A lysine sits on a helix beside an exposed stretch of beta sheet, placing a positive charge right next to a nonpolar patch of valine and methionine. It marks the site that a nanobody addresses on our target, a cytoplasmic protein from Enterococcus. All effects on binding described here are estimated from computed structures, and none has been tested in the lab.

The target sequence: MSIQECQQVIVSVEGKGDTKQHAFASALGDIQKKMMQESEVILRIEPVEVEVVKAVEKTYKERFLFFFFPRKRTSFHVVLEVTVNVTTLQANDVVFTQERTSDPDGVPIPVISKKIRT

The starting nanobody: QVQLQESGGGLVQPGGSLRLSCAASGFTFEDFMMYWVRQAPEKGLEWVSTITARRGRTYYKDSVKGRFTVSRDNAKNTLYLQMNSLKPEDAAQYYCAKDFFDINNDPVGNFSRGQGTQVTVSS

A model of the two together, with the target as the first chain:
């Protein structure tokens, strides 16, 4: 029996950047951050569809203390709904063999405890 | 600061109906998909329903399809769950959530939820 499972989920993420590319990259990177919780062993996160919910170019003027010329600054903001295929490893379905040792670097002592299946 | 506040729970007989509400603030509600999740005593969190932002597409756990309806009012920053034909197994604390992921009954990622509202179904 395989200990891998694949599931498709839809996630909402947002990103900002000084270019359109940076804003999208930031949003897609947010998927990884949200999924790097250690409750599951994640083998692969595969985005398969991206829907743009919001895409905004914000323009504002920036002033410095010693300048009277306003400087134009551009910021891009995106909100995405991304469909991802997530492949996980079901680590809890694996039977671990017990070994005892006198210290962390010592010679393992075999353990006869593998008679109970989980 | 994401803030979510659920209301509308209560005691209802089997076959009855309740409408849950969730008031949202601290984020641009209309831009994000939203979730209903629930937790029965001594059980883990269980996904119930999802509604997307742009198209308002709805998704339901199989056991509630045809009985529950999720909706949103973006002008009021409010998420709703209409629960009809309630069964004893629907009794739980209900939460609205943002940024919820549920992979193999093990939620991943940080997500926000409120304090919840209790739904009790008794004969």

Residues are numbered sequentially along each chain, not by an antibody scheme. In the starting model, the nanobody's CDR3 loop meets that lysine, Lys34, while CDR1 and CDR2 lie against the target's strands. Each design is made from, and compared with, the parent sequence, meaning the best one so far.

The first design combines D31S and D99Y. Both binder aspartates form salt bridges, Asp31 with target Lys54 and Asp99 with target Lys34. Predicted binding is reduced, and the nanobody can no longer be placed reliably. Losing the charge pairs is a plausible cause, though the two substitutions cannot be judged separately.

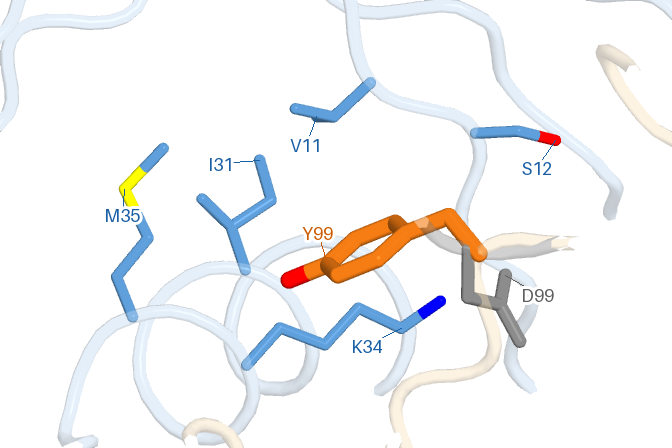
D99Y overlaid on the parent's pose, with the old side chain in gray, the new one in orange, and target residues, including Lys34 and Met35, in blue. In every panel, a dashed line is a polar contact in that particular model; some don't hold up in repeat predictions, and the text doesn't count them.

R57E reverses the charge of a CDR2 arginine that pairs with target Glu51. The design comes out behind in the prediction and has no dependable pose, probably because an attraction has become a repulsion between carboxylates.

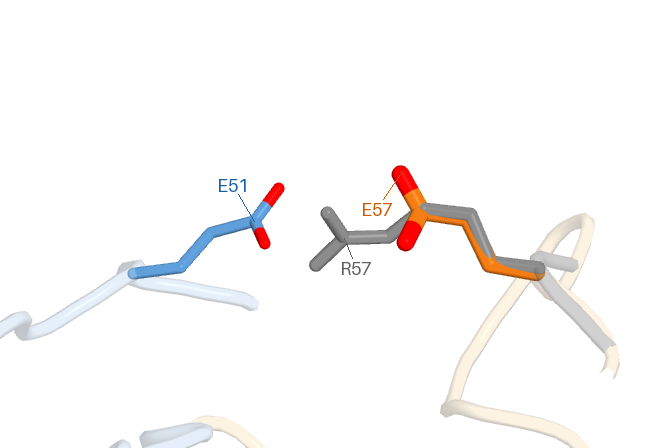
R57E overlaid on the parent's pose, with target Glu51.

P107L replaces a CDR3 proline that has no consistent contact with the target. The substitution is predicted to be tolerated, ranking about level with the parent sequence, which is retained. Leucine finds no steady partner either, which may be why it matters so little.

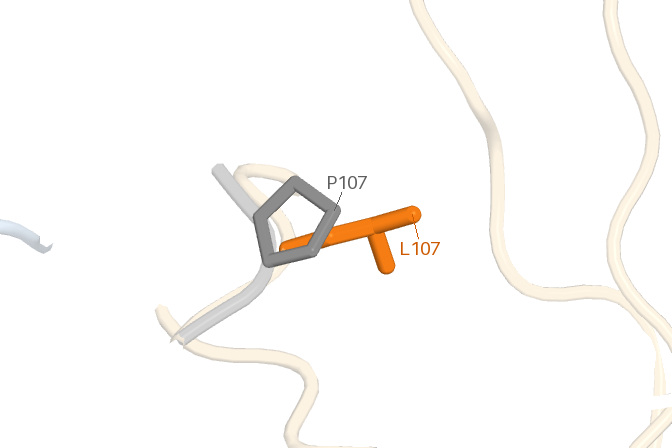
P107L, with no target residue near enough to draw.

Next come A53K and F101E together. In CDR2, Ala53 rests against target Val53 and hydrogen-bonds through its backbone to Glu81, while Phe101 in CDR3 covers target Val11, Lys34 and Met35. The pair underperforms in silico, leaving the binding mode uncertain. A charge on the nonpolar patch could be costly, as could a long side chain in place of alanine.

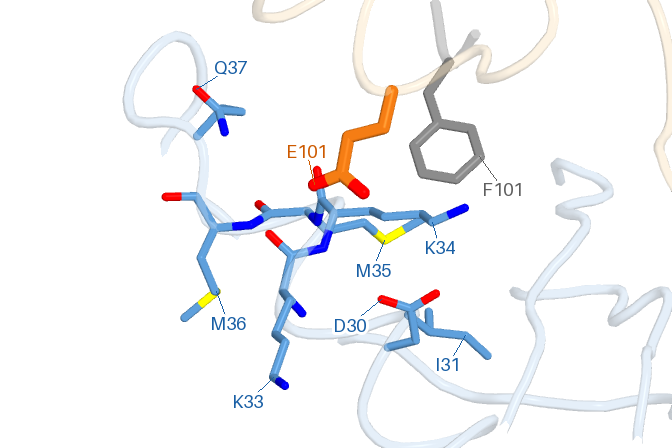
F101E overlaid on the parent's pose, with target residues including Lys34, Met35 and Gln37.

D31T and N110D change the CDR1 partner of target Lys54 and a CDR3 asparagine that only grazes target Gln37. This design ranks lower, and no convincing complex emerges. The missing salt bridge is again a suspect, but the added negative charge at binder position 110 may also contribute.

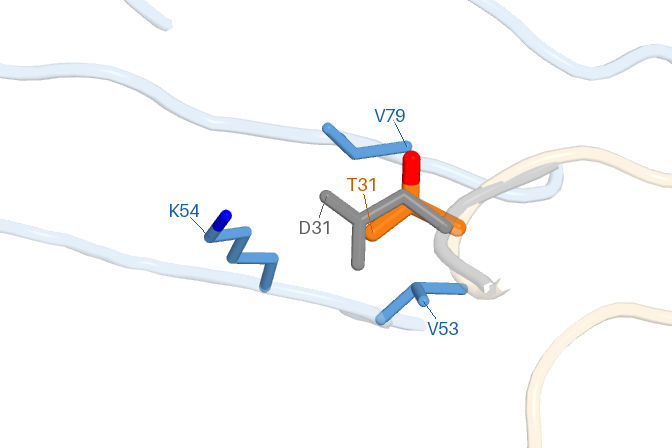
D31T overlaid on the parent's pose, with target Val53, Lys54 and Val79.

R54Y puts an aromatic ring in place of a CDR2 arginine that leans on target Val53. Predicted binding is improved, and the substitution joins the parent sequence. Tyr54 lies against target Glu51 and makes a backbone hydrogen bond to Glu81, while binder Arg55 loses its salt bridge to Glu51. The ring may seat the loop on the sheet well enough to outweigh that loss.

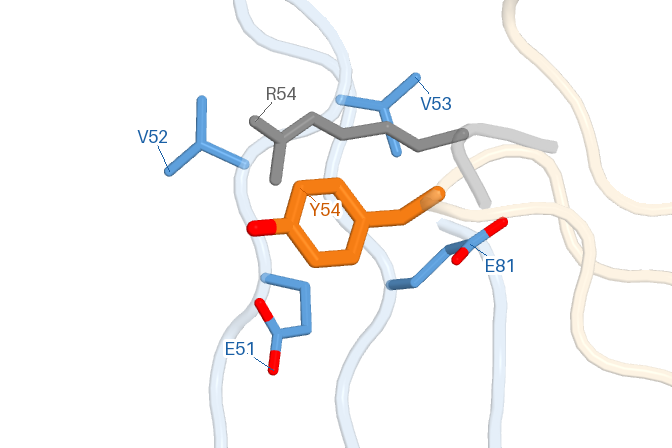
R54Y with target Glu51, Val52, Val53 and Glu81.

Y59T and F101Q exchange two aromatic residues for polar ones. Tyr59 in CDR2 contacts target Ile10, and binder Phe101 now sits on target Val11 and Met35. The combination comes out behind in the prediction. The nanobody adopts a different pose, with Thr59 still on Ile10 but Gln101 merely brushing target Glu14. Lost cover over the nonpolar patch is a reasonable explanation, although neither substitution is tested alone.

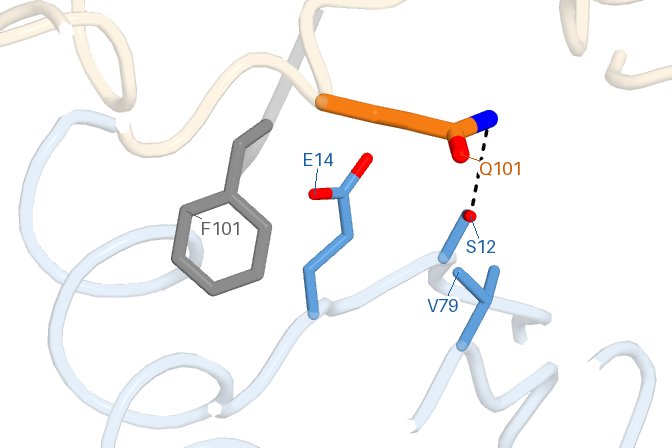
F101Q with target Ser12, Glu14 and Val79, the parent overlaid on the new pose.

I103H alters a CDR3 isoleucine that nestles among target Gln7, Glu38 and Val86, its backbone hydrogen-bonded to Gln7. The substitution is predicted to be severely damaging, and the model offers no trustworthy placement. A flat, polar imidazole is probably a poor match for a surface that accommodates a branched hydrocarbon.

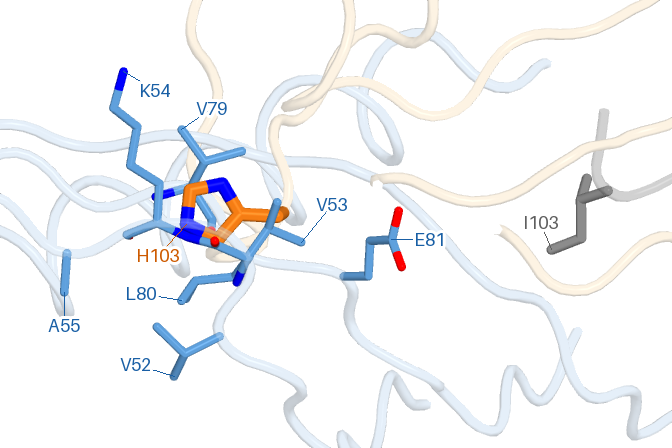
I103H overlaid on the parent's pose, with target residues including Val53, Lys54, Val79 and Glu81.

Further along CDR3, V108N replaces a valine that lies against target Gln37. The design ranks lower. Asn108 makes no lasting contact, and the pose shifts: binder Asn105 takes over at Gln37, while binder Ile103 leaves target Glu38 and Val86. The valine may therefore help position the rest of the loop.

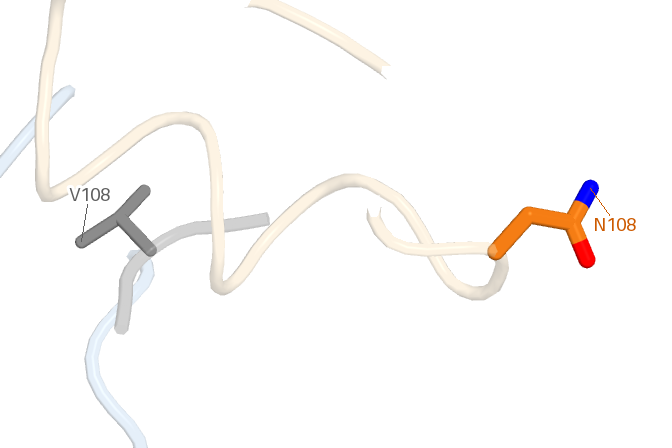
V108N, with the parent overlaid on the new pose and no target residue within drawing range.

D106Y swaps out a CDR3 aspartate that lies near target Glu38 and Glu40. It outperforms the parent sequence in silico and is carried forward. Tyr106 makes only glancing contact with Glu40, and binder Ile103 loses its contact with Glu38. With so little new packing, the gain most likely comes from removing a negative charge from an acidic neighborhood.

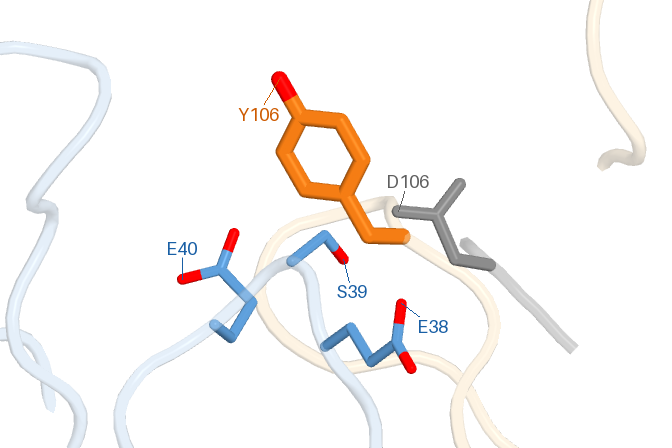
D106Y with target Glu38, Ser39 and Glu40.

M33H changes the CDR1 methionine that stretches across target Ile10, Ser12 and Glu81. Predicted binding is sharply reduced, with no well-defined complex. Methionine is flexible and nonpolar, so it can presumably follow the sheet's surface in a way that a rigid, more polar ring cannot.

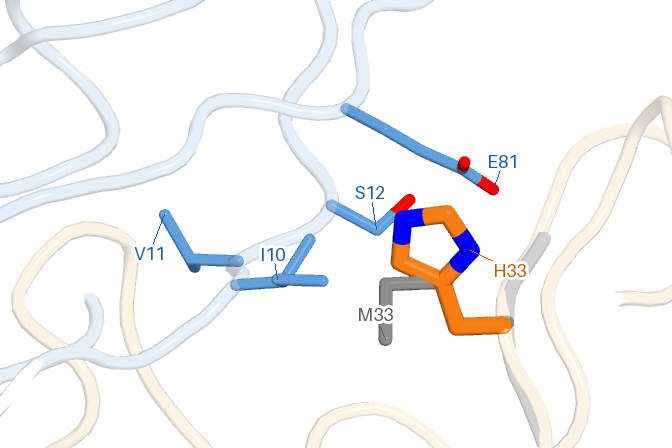
M33H overlaid on the parent's pose, with target Ile10, Val11, Ser12 and Glu81.

Y54K and F101P arrive together. Binder Tyr54 contacts target Glu51 and bonds through its backbone to Glu81, while binder Phe101 covers target Val11, Lys34 and Met35. This design comes out far behind in the prediction. In a shifted pose, the new lysine keeps the Glu81 bond and adds one to the backbone of target Val52, and binder Arg55 regains its salt bridge. Pro101, however, hardly reaches Lys34, binder Asp102 and Ile103 lose contacts with target Gln7, and binder Ala53 leaves target Val53. Proline may both uncover the patch and bend CDR3, but the lysine's share in the result is unknown.

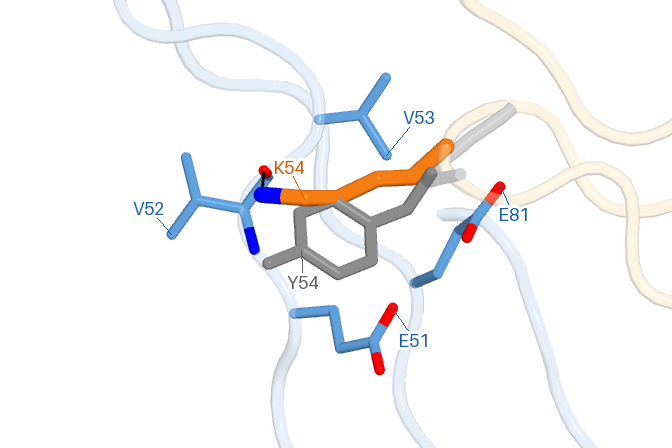
Y54K with target Glu51, Val52, Val53 and Glu81.

I103P replaces the isoleucine that, in the current parent sequence, touches target Gln7, Met35 and Val86. The substitution is predicted to be damaging. Pro103 only skims target Val9, its neighbors Asp102 and Asn104 lose their backbone hydrogen bonds to Gln7, and binder Phe101 comes away from target Lys34. This position seems to need both isoleucine's nonpolar reach and a backbone free of proline's constraint.

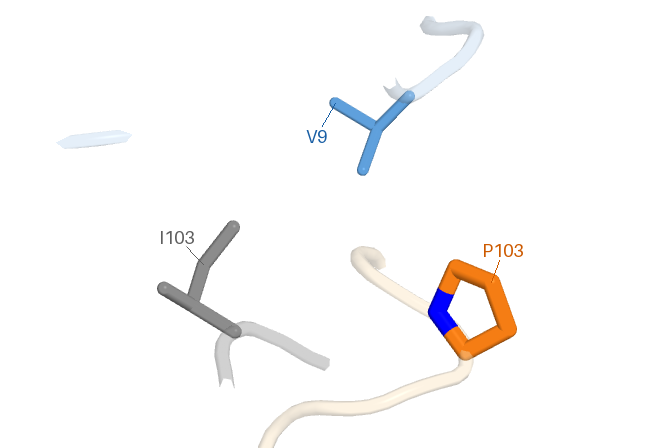
I103P with target Val9, the parent overlaid on the new pose.

D99Q puts a neutral amide in place of the CDR3 carboxylate paired with target Lys34. It underperforms in silico. Gln99 still touches the lysine but cannot form a salt bridge. Binder Met33 gains a contact with target Val11, while hydrogen bonds from binder Asp102 to target Gln7 and from binder Asn104 to target Thr88 disappear. Because this substitution stands alone, it suggests that Lys34 is better met by an opposite charge than by contact alone.

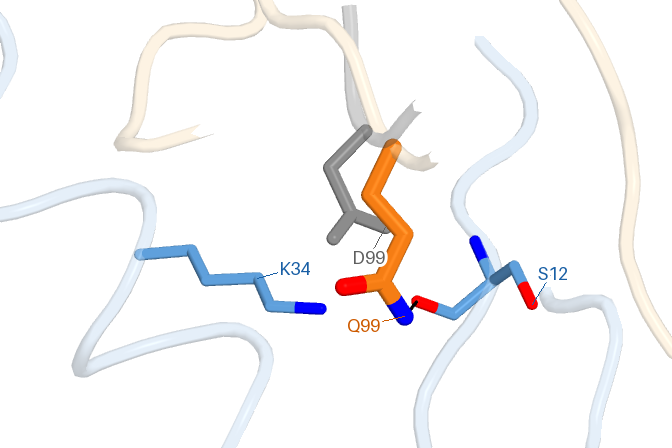
D99Q with target Ser12 and Lys34.

F101I and Y106R replace the phenylalanine on target Val11, Lys34 and Met35 and the tyrosine at the fringe of target Glu40. The pair is predicted to be advantageous, and both enter the parent sequence. Ile101 covers the same residues as the ring did, Arg106 only just reaches Glu40, and binder Met33 no longer packs against target Ser12. These contacts do not explain the gain. Isoleucine may fit the patch better, arginine may complement the nearby acids, or both.

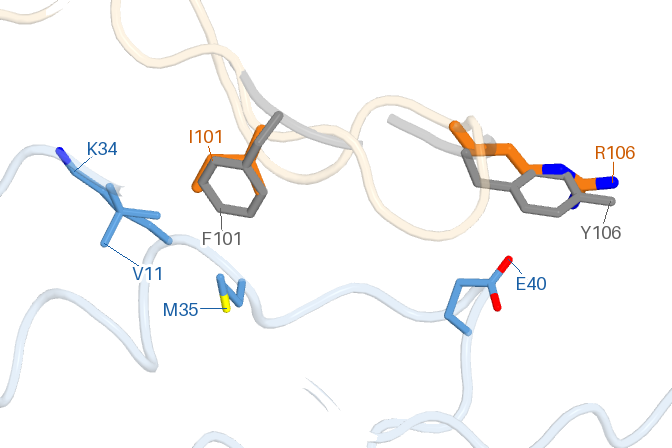
F101I and Y106R with target Val11, Lys34, Met35 and Glu40.

A53R lengthens the CDR2 alanine that touches target Val53 and bonds through its backbone to target Glu81. The design ranks lower. Arg53 keeps both interactions, and binder Met33 settles back onto target Ser12, so the contacts give no clear reason. Confining a long, charged side chain where a methyl group suffices may carry a cost.

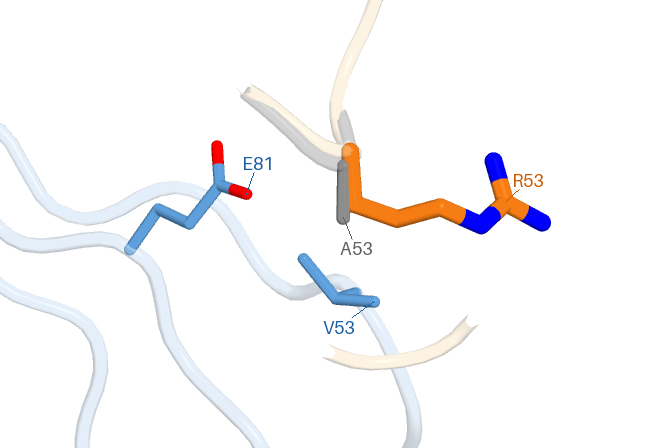
A53R with target Val53 and Glu81.

The best design overall carries R54Y, F101I and D106R relative to the starting nanobody. It ranks far higher than the start in the prediction, and its interface is modeled with moderate confidence.

Its sequence: QVQLQESGGGLVQPGGSLRLSCAASGFTFEDFMMYWVRQAPEKGLEWVSTITAYRGRTYYKDSVKGRFTVSRDNAKNTLYLQMNSLKPEDAAQYYCAKDFIDINNRPVGNFSRGQGTQVTVSS

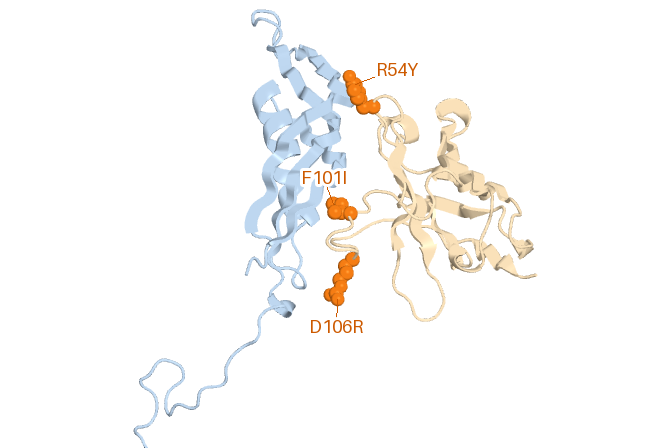
The whole final complex, with the target in pale blue, the binder in pale orange, and the side chains that differ from the start as orange spheres.

Against this target, the predictions favor a nonpolar center on the binder. That means methionine at 33 over target Ile10, isoleucine or phenylalanine at 101 on target Val11, Lys34 and Met35, and isoleucine at 103 against target Gln7 and Val86. Valine at 108 appears to steady CDR3, whose backbone at 102 and 104 hydrogen-bonds to Gln7.

Around that center, they favor matched charges. Binder Asp99 pairs with target Lys34, and binder Asp31 with target Lys54, although the case for Asp31 rests on double substitutions. Position 106, near the target's Glu38 and Glu40, is neutral or positive in the higher-ranked designs. In CDR2, the preference is for a small residue at 53 and tyrosine at 54, both with backbones bonded to target Glu81.

The predictions argue against acids at binder positions 57 and 106, histidine at 33 or 103, proline at 103, asparagine at 108, and a long basic side chain at 53. Polar residues and proline at 101 also look unfavorable, though each appears only alongside another substitution.